Q: The target is a bacterial ABC transporter substrate-binding protein, possibly a single domain of it: MPLDVVSFKQISRILELTDSLGLNREWVEIPLSPESPGLVRKLANGKLEIIVDADQPFDDWLGSLPKHIQLAQET

The starting antibody Fv, with its heavy (H:) and light (L:) chains each numbered sequentially, is: VH: QVQLQQSGPELEKPGASVKISCKASGYTSTNEMMNWVKQSHGKSLEWIGLILPEKGRTSYNQKFRGKATLTVDKSSSTAYMDLLSLTSEDSAVYFCARINVVNWEDLYWGSGTPVTVSS VL: DIELTQSPAIMSASPGEKVTMTCSASSSDYFIHWYQQKSGTSPKRWIYDDDKLASGVPGRFSGSGSGNSYSLTISSVEAEDDATYYCQQLDIGSGTFGSGTKVEIK

Predicted structure:
Amino acid sequence: MPLDVVSFKQISRILELTDSLGLNREWVEIPLSPESPGLVRKLANGKLEIIVDADQPFDDWLGSLPKHIQLAQET
Amino acid sequence: QVQLQQSGPELEKPGASVKISCKASGYTSTNEMMNWVKQSHGKSLEWIGLILPEKGRTSYNQKFRGKATLTVDKSSSTAYMDLLSLTSEDSAVYFCARINVVNWEDLYWGSGTPVTVSS
Amino acid sequence: DIELTQSPAIMSASPGEKVTMTCSASSSDYFIHWYQQKSGTSPKRWIYDDDKLASGVPGRFSGSGSGNSYSLTISSVEAEDDATYYCQQLDIGSGTFGSGTKVEIK
Repeated sequence: MPLDVVSFKQISRILELTDSLGLNREWVEIPLSPESPGLVRKLANGKLEIIVDADQPFDDWLGSLPKHIQLAQET
Repeated sequence: QVQLQQSGPELEKPGASVKISCKASGYTSTNEMMNWVKQSHGKSLEWIGLILPEKGRTSYNQKFRGKATLTVDKSSSTAYMDLLSLTSEDSAVYFCARINVVNWEDLYWGSGTPVTVSS
Repeated sequence: DIELTQSPAIMSASPGEKVTMTCSASSSDYFIHWYQQKSGTSPKRWIYDDDKLASGVPGRFSGSGSGNSYSLTISSVEAEDDATYYCQQLDIGSGTFGSGTKVEIK
């Protein structure tokens, strides 16, 4: 059951998580099109791009997101 | 500063078509979308549909399928709405609204494009 | 299809009164947003994601929601609150508006 499009409630849950990690929302970008697999990376403009994984249940993916953010920021 | 610039008023005859433009200023990102809204004189707001500029994906209110077509020209940051087969029921003000789903403070409405259909 | 039932259609209030309007949704899967519109102008963002005030909105405004029922409350109305307020369920597949609540300040 791959995710076709990220909902606004799912974006809100991602943003609650990034807020809890001290990330400023103006420096976060969340594409509405998920990918297989998802990806977290630092863009050239300094924003953190969070691409939702289409193949995982959203709650499972979200639980792993802090580690992916940490890894992207260490690079 | 003006964030959205809509095309000017239209006066048309029944059966004609019209193309309304909405030019966005500034940066457009992958988490933004352009919404289109109809408001007949003295009436409530009606959602027509939306377009995701990055990939051109559209979603329509079923009432407006076949009536409205949404497109975007990414190089000019301009969204378009075509209204087909106009009738007097299409007389309204049409708004575009740009929404950034990550930062709701970046929600902007255009000033509206009046369309009048008269026989 | 998503339906929004907004009530009342019209209400009158005197300055200082508490005003509450409601928006009943056929689905709770989507956020409710509220807009203020004064005659002859574009709507303005007012309350988003059920209960968050947009920047510049006076603190006398509040939003709430539980299940399929949502409300906008003005704790103590002022003359400048004379406007029509619309609720909207907005997501990628839906953008339905309520029919509006016109607030007239005596």

A: All structures and binding effects here are computed, not measured in a laboratory.

Q: After H:W104R and L:G93R, how well does this binder bind?

A: Better than before, by prediction, so both edits are kept. Neither original residue has a steady target contact. H:Arg104 in CDR-H3 now lies against target Phe8 and hydrogen-bonds to Ser12, while L:Arg93 in CDR-L3 rests on target Val5. Arginine's long stem and polar tip plausibly suit this mixed surface, though neither edit can be credited alone.

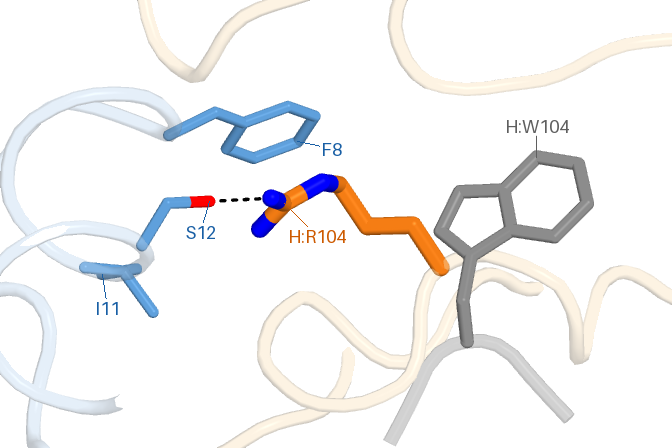
H:W104R near target Phe8, Ile11 and Ser12, with the old side chain gray, the new one orange and target residues blue. The close-ups each come from a single predicted structure, whose polar contacts are dashed; a bond that most other predictions lack is treated as absent in the text.

Q: Identify the impact of H:V102T and L:D91I on binding strength.

A: Predicted strength falls sharply. In the best design so far, H:Val102 in CDR-H3 touches target Leu15, and L:Asp91 in CDR-L3 sits against target Ser7 and Phe8, hydrogen-bonding to the Phe8 backbone. The candidate cannot be placed reliably, so its contacts are unknown. Isoleucine's side chain cannot make that bond, but threonine's added polarity could also matter.

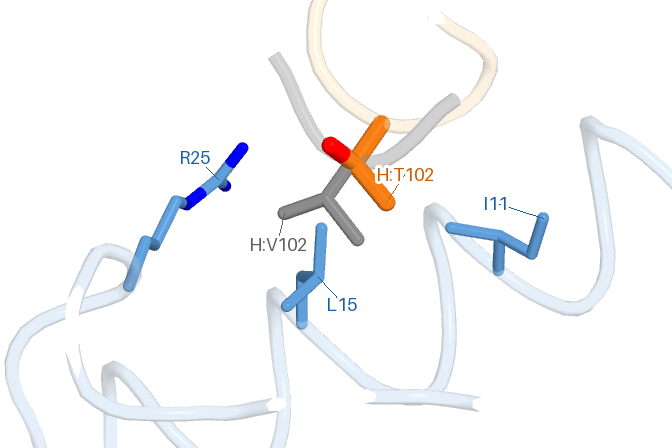
H:V102T near target Ile11, Leu15 and Arg25.

Q: Is L:L90P a neutral change as far as binding goes?

A: No, it's predicted to be detrimental. Leucine and proline both contact target Phe8 from CDR-L3, so the contacts don't explain the decline. Proline may constrain the loop unfavorably.

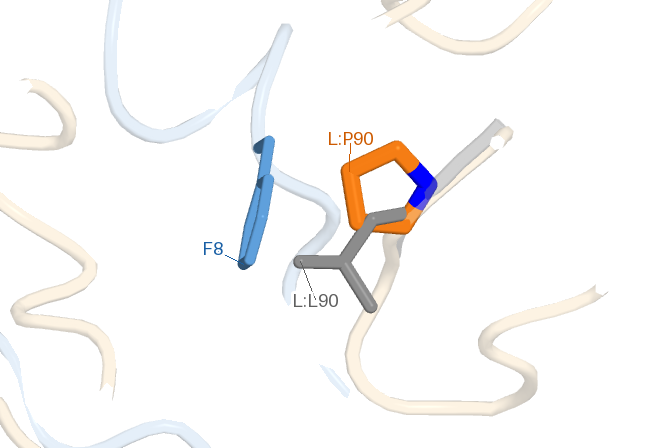
L:L90P beside target Phe8.

Q: How well does the binder bind with H:S29T and L:D91I?

A: Probably far less well, and the prediction gives no trustworthy pose. H:Ser29 in CDR-H1 has no lasting target contact to lose, whereas L:Asp91 has its hydrogen bond. Suspicion falls on L:D91I, now shared by two steep declines.

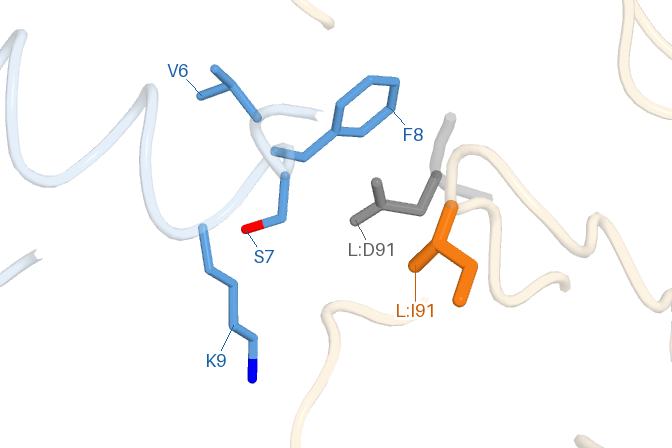
L:D91I near target Val6, Ser7, Phe8 and Lys9, with the candidate laid onto the earlier design's pose.

Q: What is the impact of L:D29N?

A: Computed binding strength is essentially unaffected, and the edit is not kept. This CDR-L1 residue only grazes target Lys9, as either aspartate or asparagine, so its charge seems to contribute little.

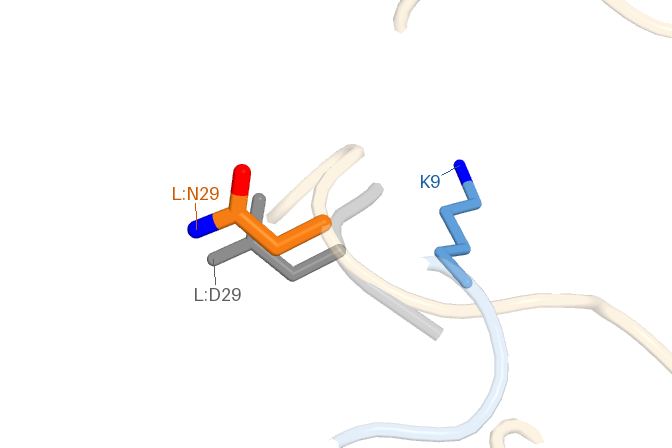
L:D29N near target Lys9.

Q: Are H:T30V and L:D91Y neutral together?

A: No, they're predicted to be highly detrimental, leaving the pose uncertain. Valine lacks the hydroxyl with which H:Thr30 in CDR-H1 can hydrogen-bond to target Glu29. Tyrosine puts a bulky ring where the compact L:Asp91 meets the target backbone. Either could contribute.

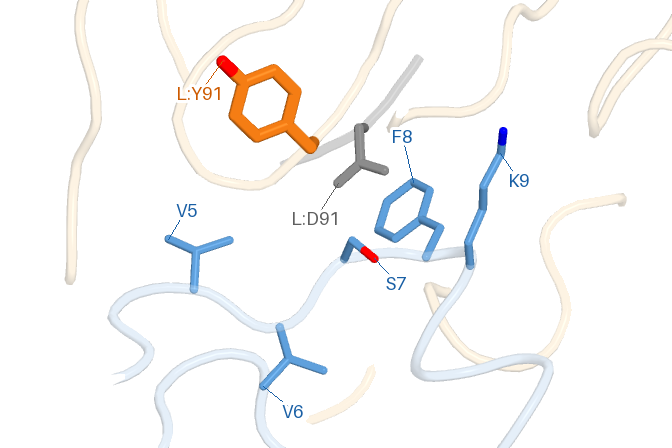
L:D91Y near target Val5, Val6, Ser7, Phe8 and Lys9.

Q: After L:S28I, how well does it bind?

A: About as well as before, in the prediction, so serine stays. This CDR-L1 position hydrogen-bonds to target Lys9 through its own backbone, which isoleucine does too.

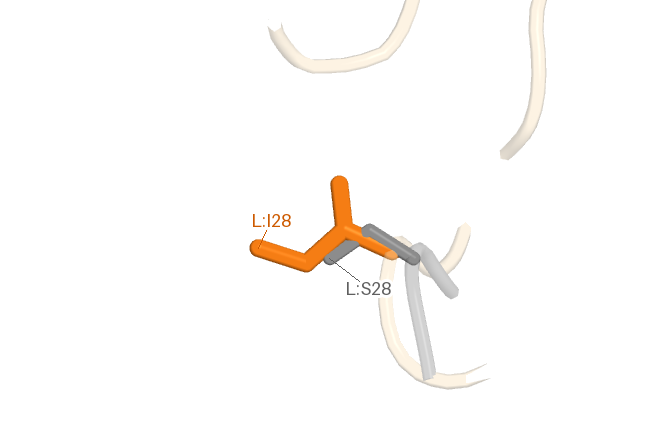
L:S28I, with no target residue close enough to be drawn.

Q: Identify the impact of H:M33Y and L:Y30Q.

A: Predicted binding strength decreases. H:Tyr33 in CDR-H1 contacts target Phe8 as methionine does, and L:Gln30 in CDR-L1 brushes target Lys9 as tyrosine does. The contacts offer no clear cause, though a rigid ring might fit less comfortably beside Phe8.

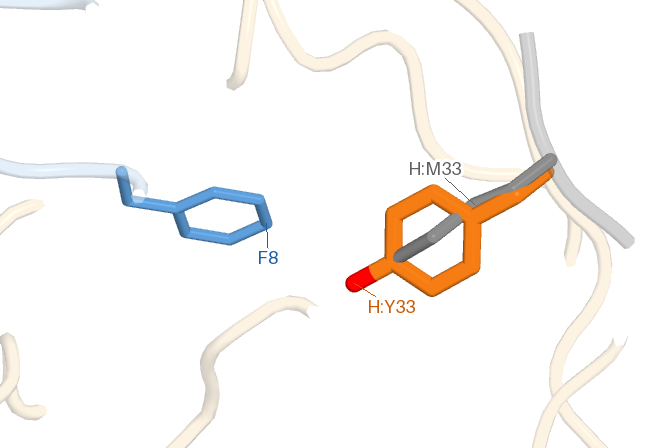
H:M33Y beside target Phe8.

Q: Is the pair L:Y30F and L:F31M neutral?

A: No, it's expected to weaken binding. L:Phe30 remains marginal to target Lys9. L:Phe31, also in CDR-L1, covers target Phe8, Lys9 and Ser12, whereas methionine keeps only Lys9. Losing the ring's broad contact with the helix is the likelier cause, although the edits come together.

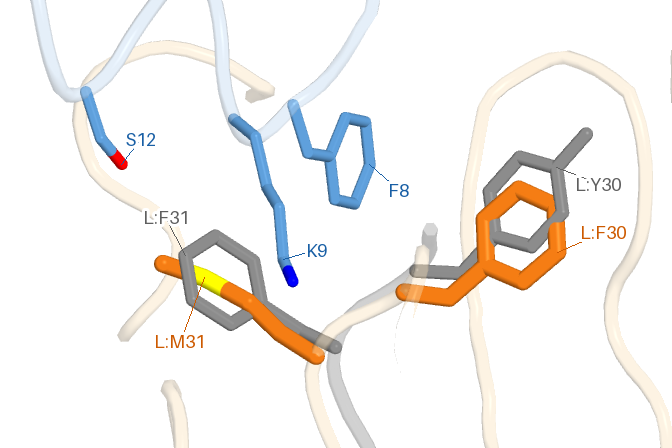
L:F31M and L:Y30F near target Phe8, Lys9 and Ser12.

Q: How well does it bind after L:S28D?

A: Predicted binding is much the same, and the edit is set aside. The backbone hydrogen bond to target Lys9 persists. With serine, isoleucine and aspartate performing alike, the side chain appears to matter little.

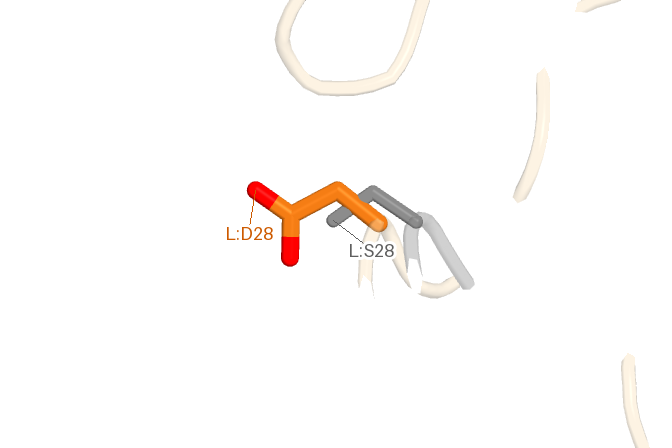
L:S28D, with no target residue near enough to be shown.

Q: What does H:V102Y do to binding strength?

A: Predicted strength increases, making this the best design so far. Valine touches only target Leu15. H:Tyr102 reaches Ile11 too, hydrogen-bonds to the target's Ile30 backbone, and bonds to target Arg25 through its own backbone. A ring tipped with a hydroxyl seems well suited to hydrophobic residues bordered by exposed backbone. The pose shifts, costing H:Arg57 its salt bridge with target Asp4, and H:Val101 its contacts with target Ile11 and Leu32.

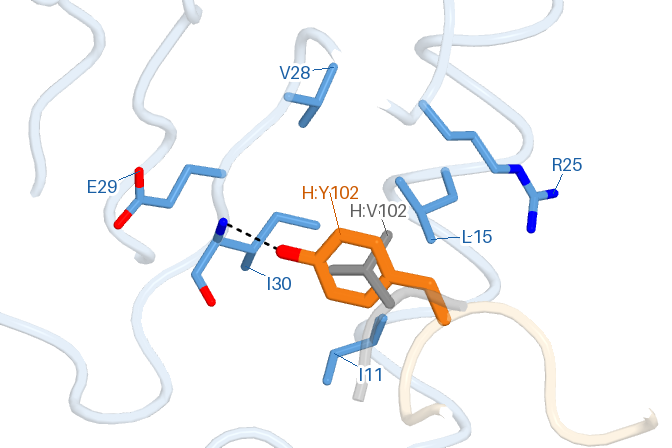
H:V102Y among target Ile11, Leu15, Arg25, Val28, Glu29 and Ile30.

Q: Is H:R57Y a neutral change?

A: No, it's predicted to be beneficial, and it is carried forward. H:Arg57 in CDR-H2 hydrogen-bonds to target Ser33 at this stage. Tyrosine instead settles against target Val5 and Leu32, nonpolar residues that plausibly favor a ring. Nearby, H:Lys55 gains a salt bridge with target Glu29 and contact with Leu32, while H:Tyr102 adds a hydrogen bond to the target's Val28 backbone.

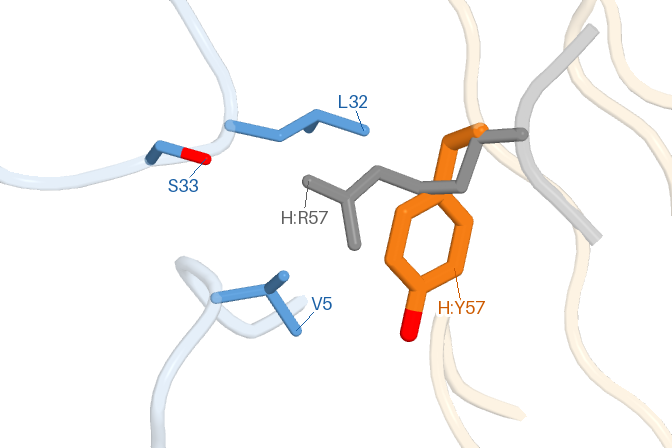
H:R57Y near target Val5, Leu32 and Ser33.

Q: After H:M33A and L:Y30D, how well does the binder bind?

A: Probably about as well as before, so neither is kept. H:Ala33 loses methionine's contact with target Phe8. L:Tyr30 skims target Leu3, Ser7 and Lys9, and aspartate skims only Lys9. These contacts look dispensable, although compensation is possible, since H:Lys55 gains a hydrogen bond to the target's Ile30 backbone.

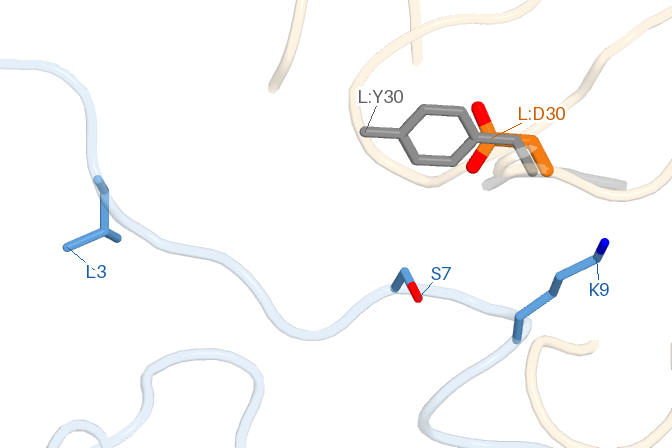
L:Y30D near target Leu3, Ser7 and Lys9.

Q: Identify the impact of H:K55D.

A: Modelled binding strength decreases. Lysine in CDR-H2 pairs with target Glu29 and lies along Leu32. The shorter aspartate hardly reaches Leu32, and its negative charge may repel Glu29. H:Tyr57 also loses its contact with target Leu32, and H:Tyr102 its bond to the Val28 backbone.

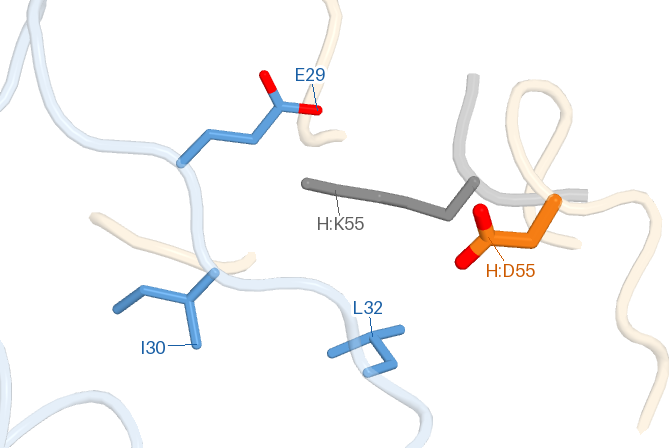
H:K55D near target Glu29, Ile30 and Leu32.

Q: Is L:D91I neutral on its own?

A: No, it's predicted to be severely detrimental. Isoleucine loses aspartate's contact with target Ser7 and its hydrogen bond to the Phe8 backbone, retaining only a glancing touch on Phe8. L:Phe31 also slips off target Ser12. Aspartate probably anchors the binder by accepting a hydrogen bond near the start of the target helix, which would fit the declines with both isoleucine and tyrosine here.

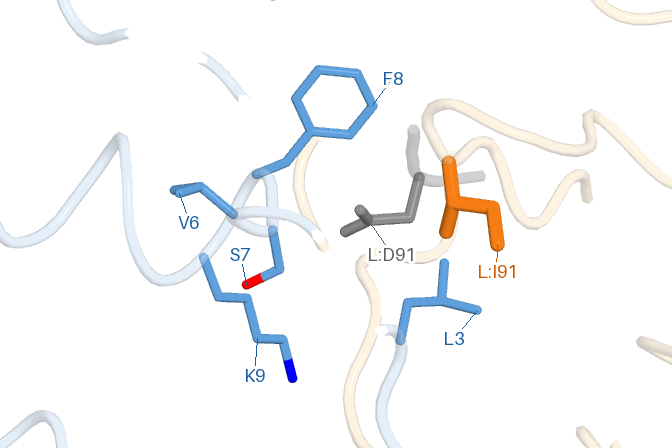
L:D91I near target Leu3, Val6, Ser7, Phe8 and Lys9.

Q: Which design comes out best overall?

A: The one carrying H:W104R, L:G93R, H:V102Y and H:R57Y. It has a confidently modelled interface and is predicted to bind far better than the start. Its sequence is: VH: QVQLQQSGPELEKPGASVKISCKASGYTSTNEMMNWVKQSHGKSLEWIGLILPEKGYTSYNQKFRGKATLTVDKSSSTAYMDLLSLTSEDSAVYFCARINVYNREDLYWGSGTPVTVSS VL: DIELTQSPAIMSASPGEKVTMTCSASSSDYFIHWYQQKSGTSPKRWIYDDDKLASGVPGRFSGSGSGNSYSLTISSVEAEDDATYYCQQLDIRSGTFGSGTKVEIK

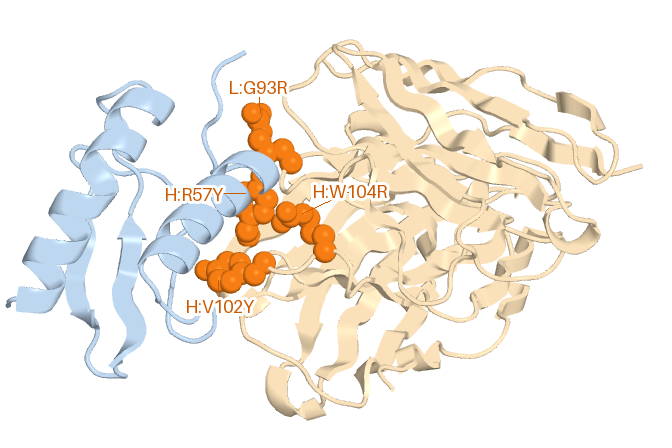
The whole final complex, with the target pale blue, the binder pale orange and side chains that differ from the start as orange spheres.

Q: What does this target want from a binder?

A: The predictions favor surrounding target Phe8 while bonding to its backbone. L:Asp91 supplies that bond and appears the most sensitive position tested. Around it, they favor leucine at L:90, an aromatic ring at L:31, and arginines at H:104 and L:93, those two supported only as a pair.

Further across the surface, they favor tyrosine at H:102, covering target Ile11, Leu15 and Ile30 while bonding to backbone, and tyrosine at H:57 against target Val5 and Leu32. H:55 is best served by a long, positive side chain facing target Glu29.

L:28 and L:29 tolerate the substitutions tried. The predictions argue against hydrophobic or bulky replacements for L:Asp91, proline at L:90 and negative charge at H:55, and more tentatively against methionine at L:31 and tyrosine at H:33.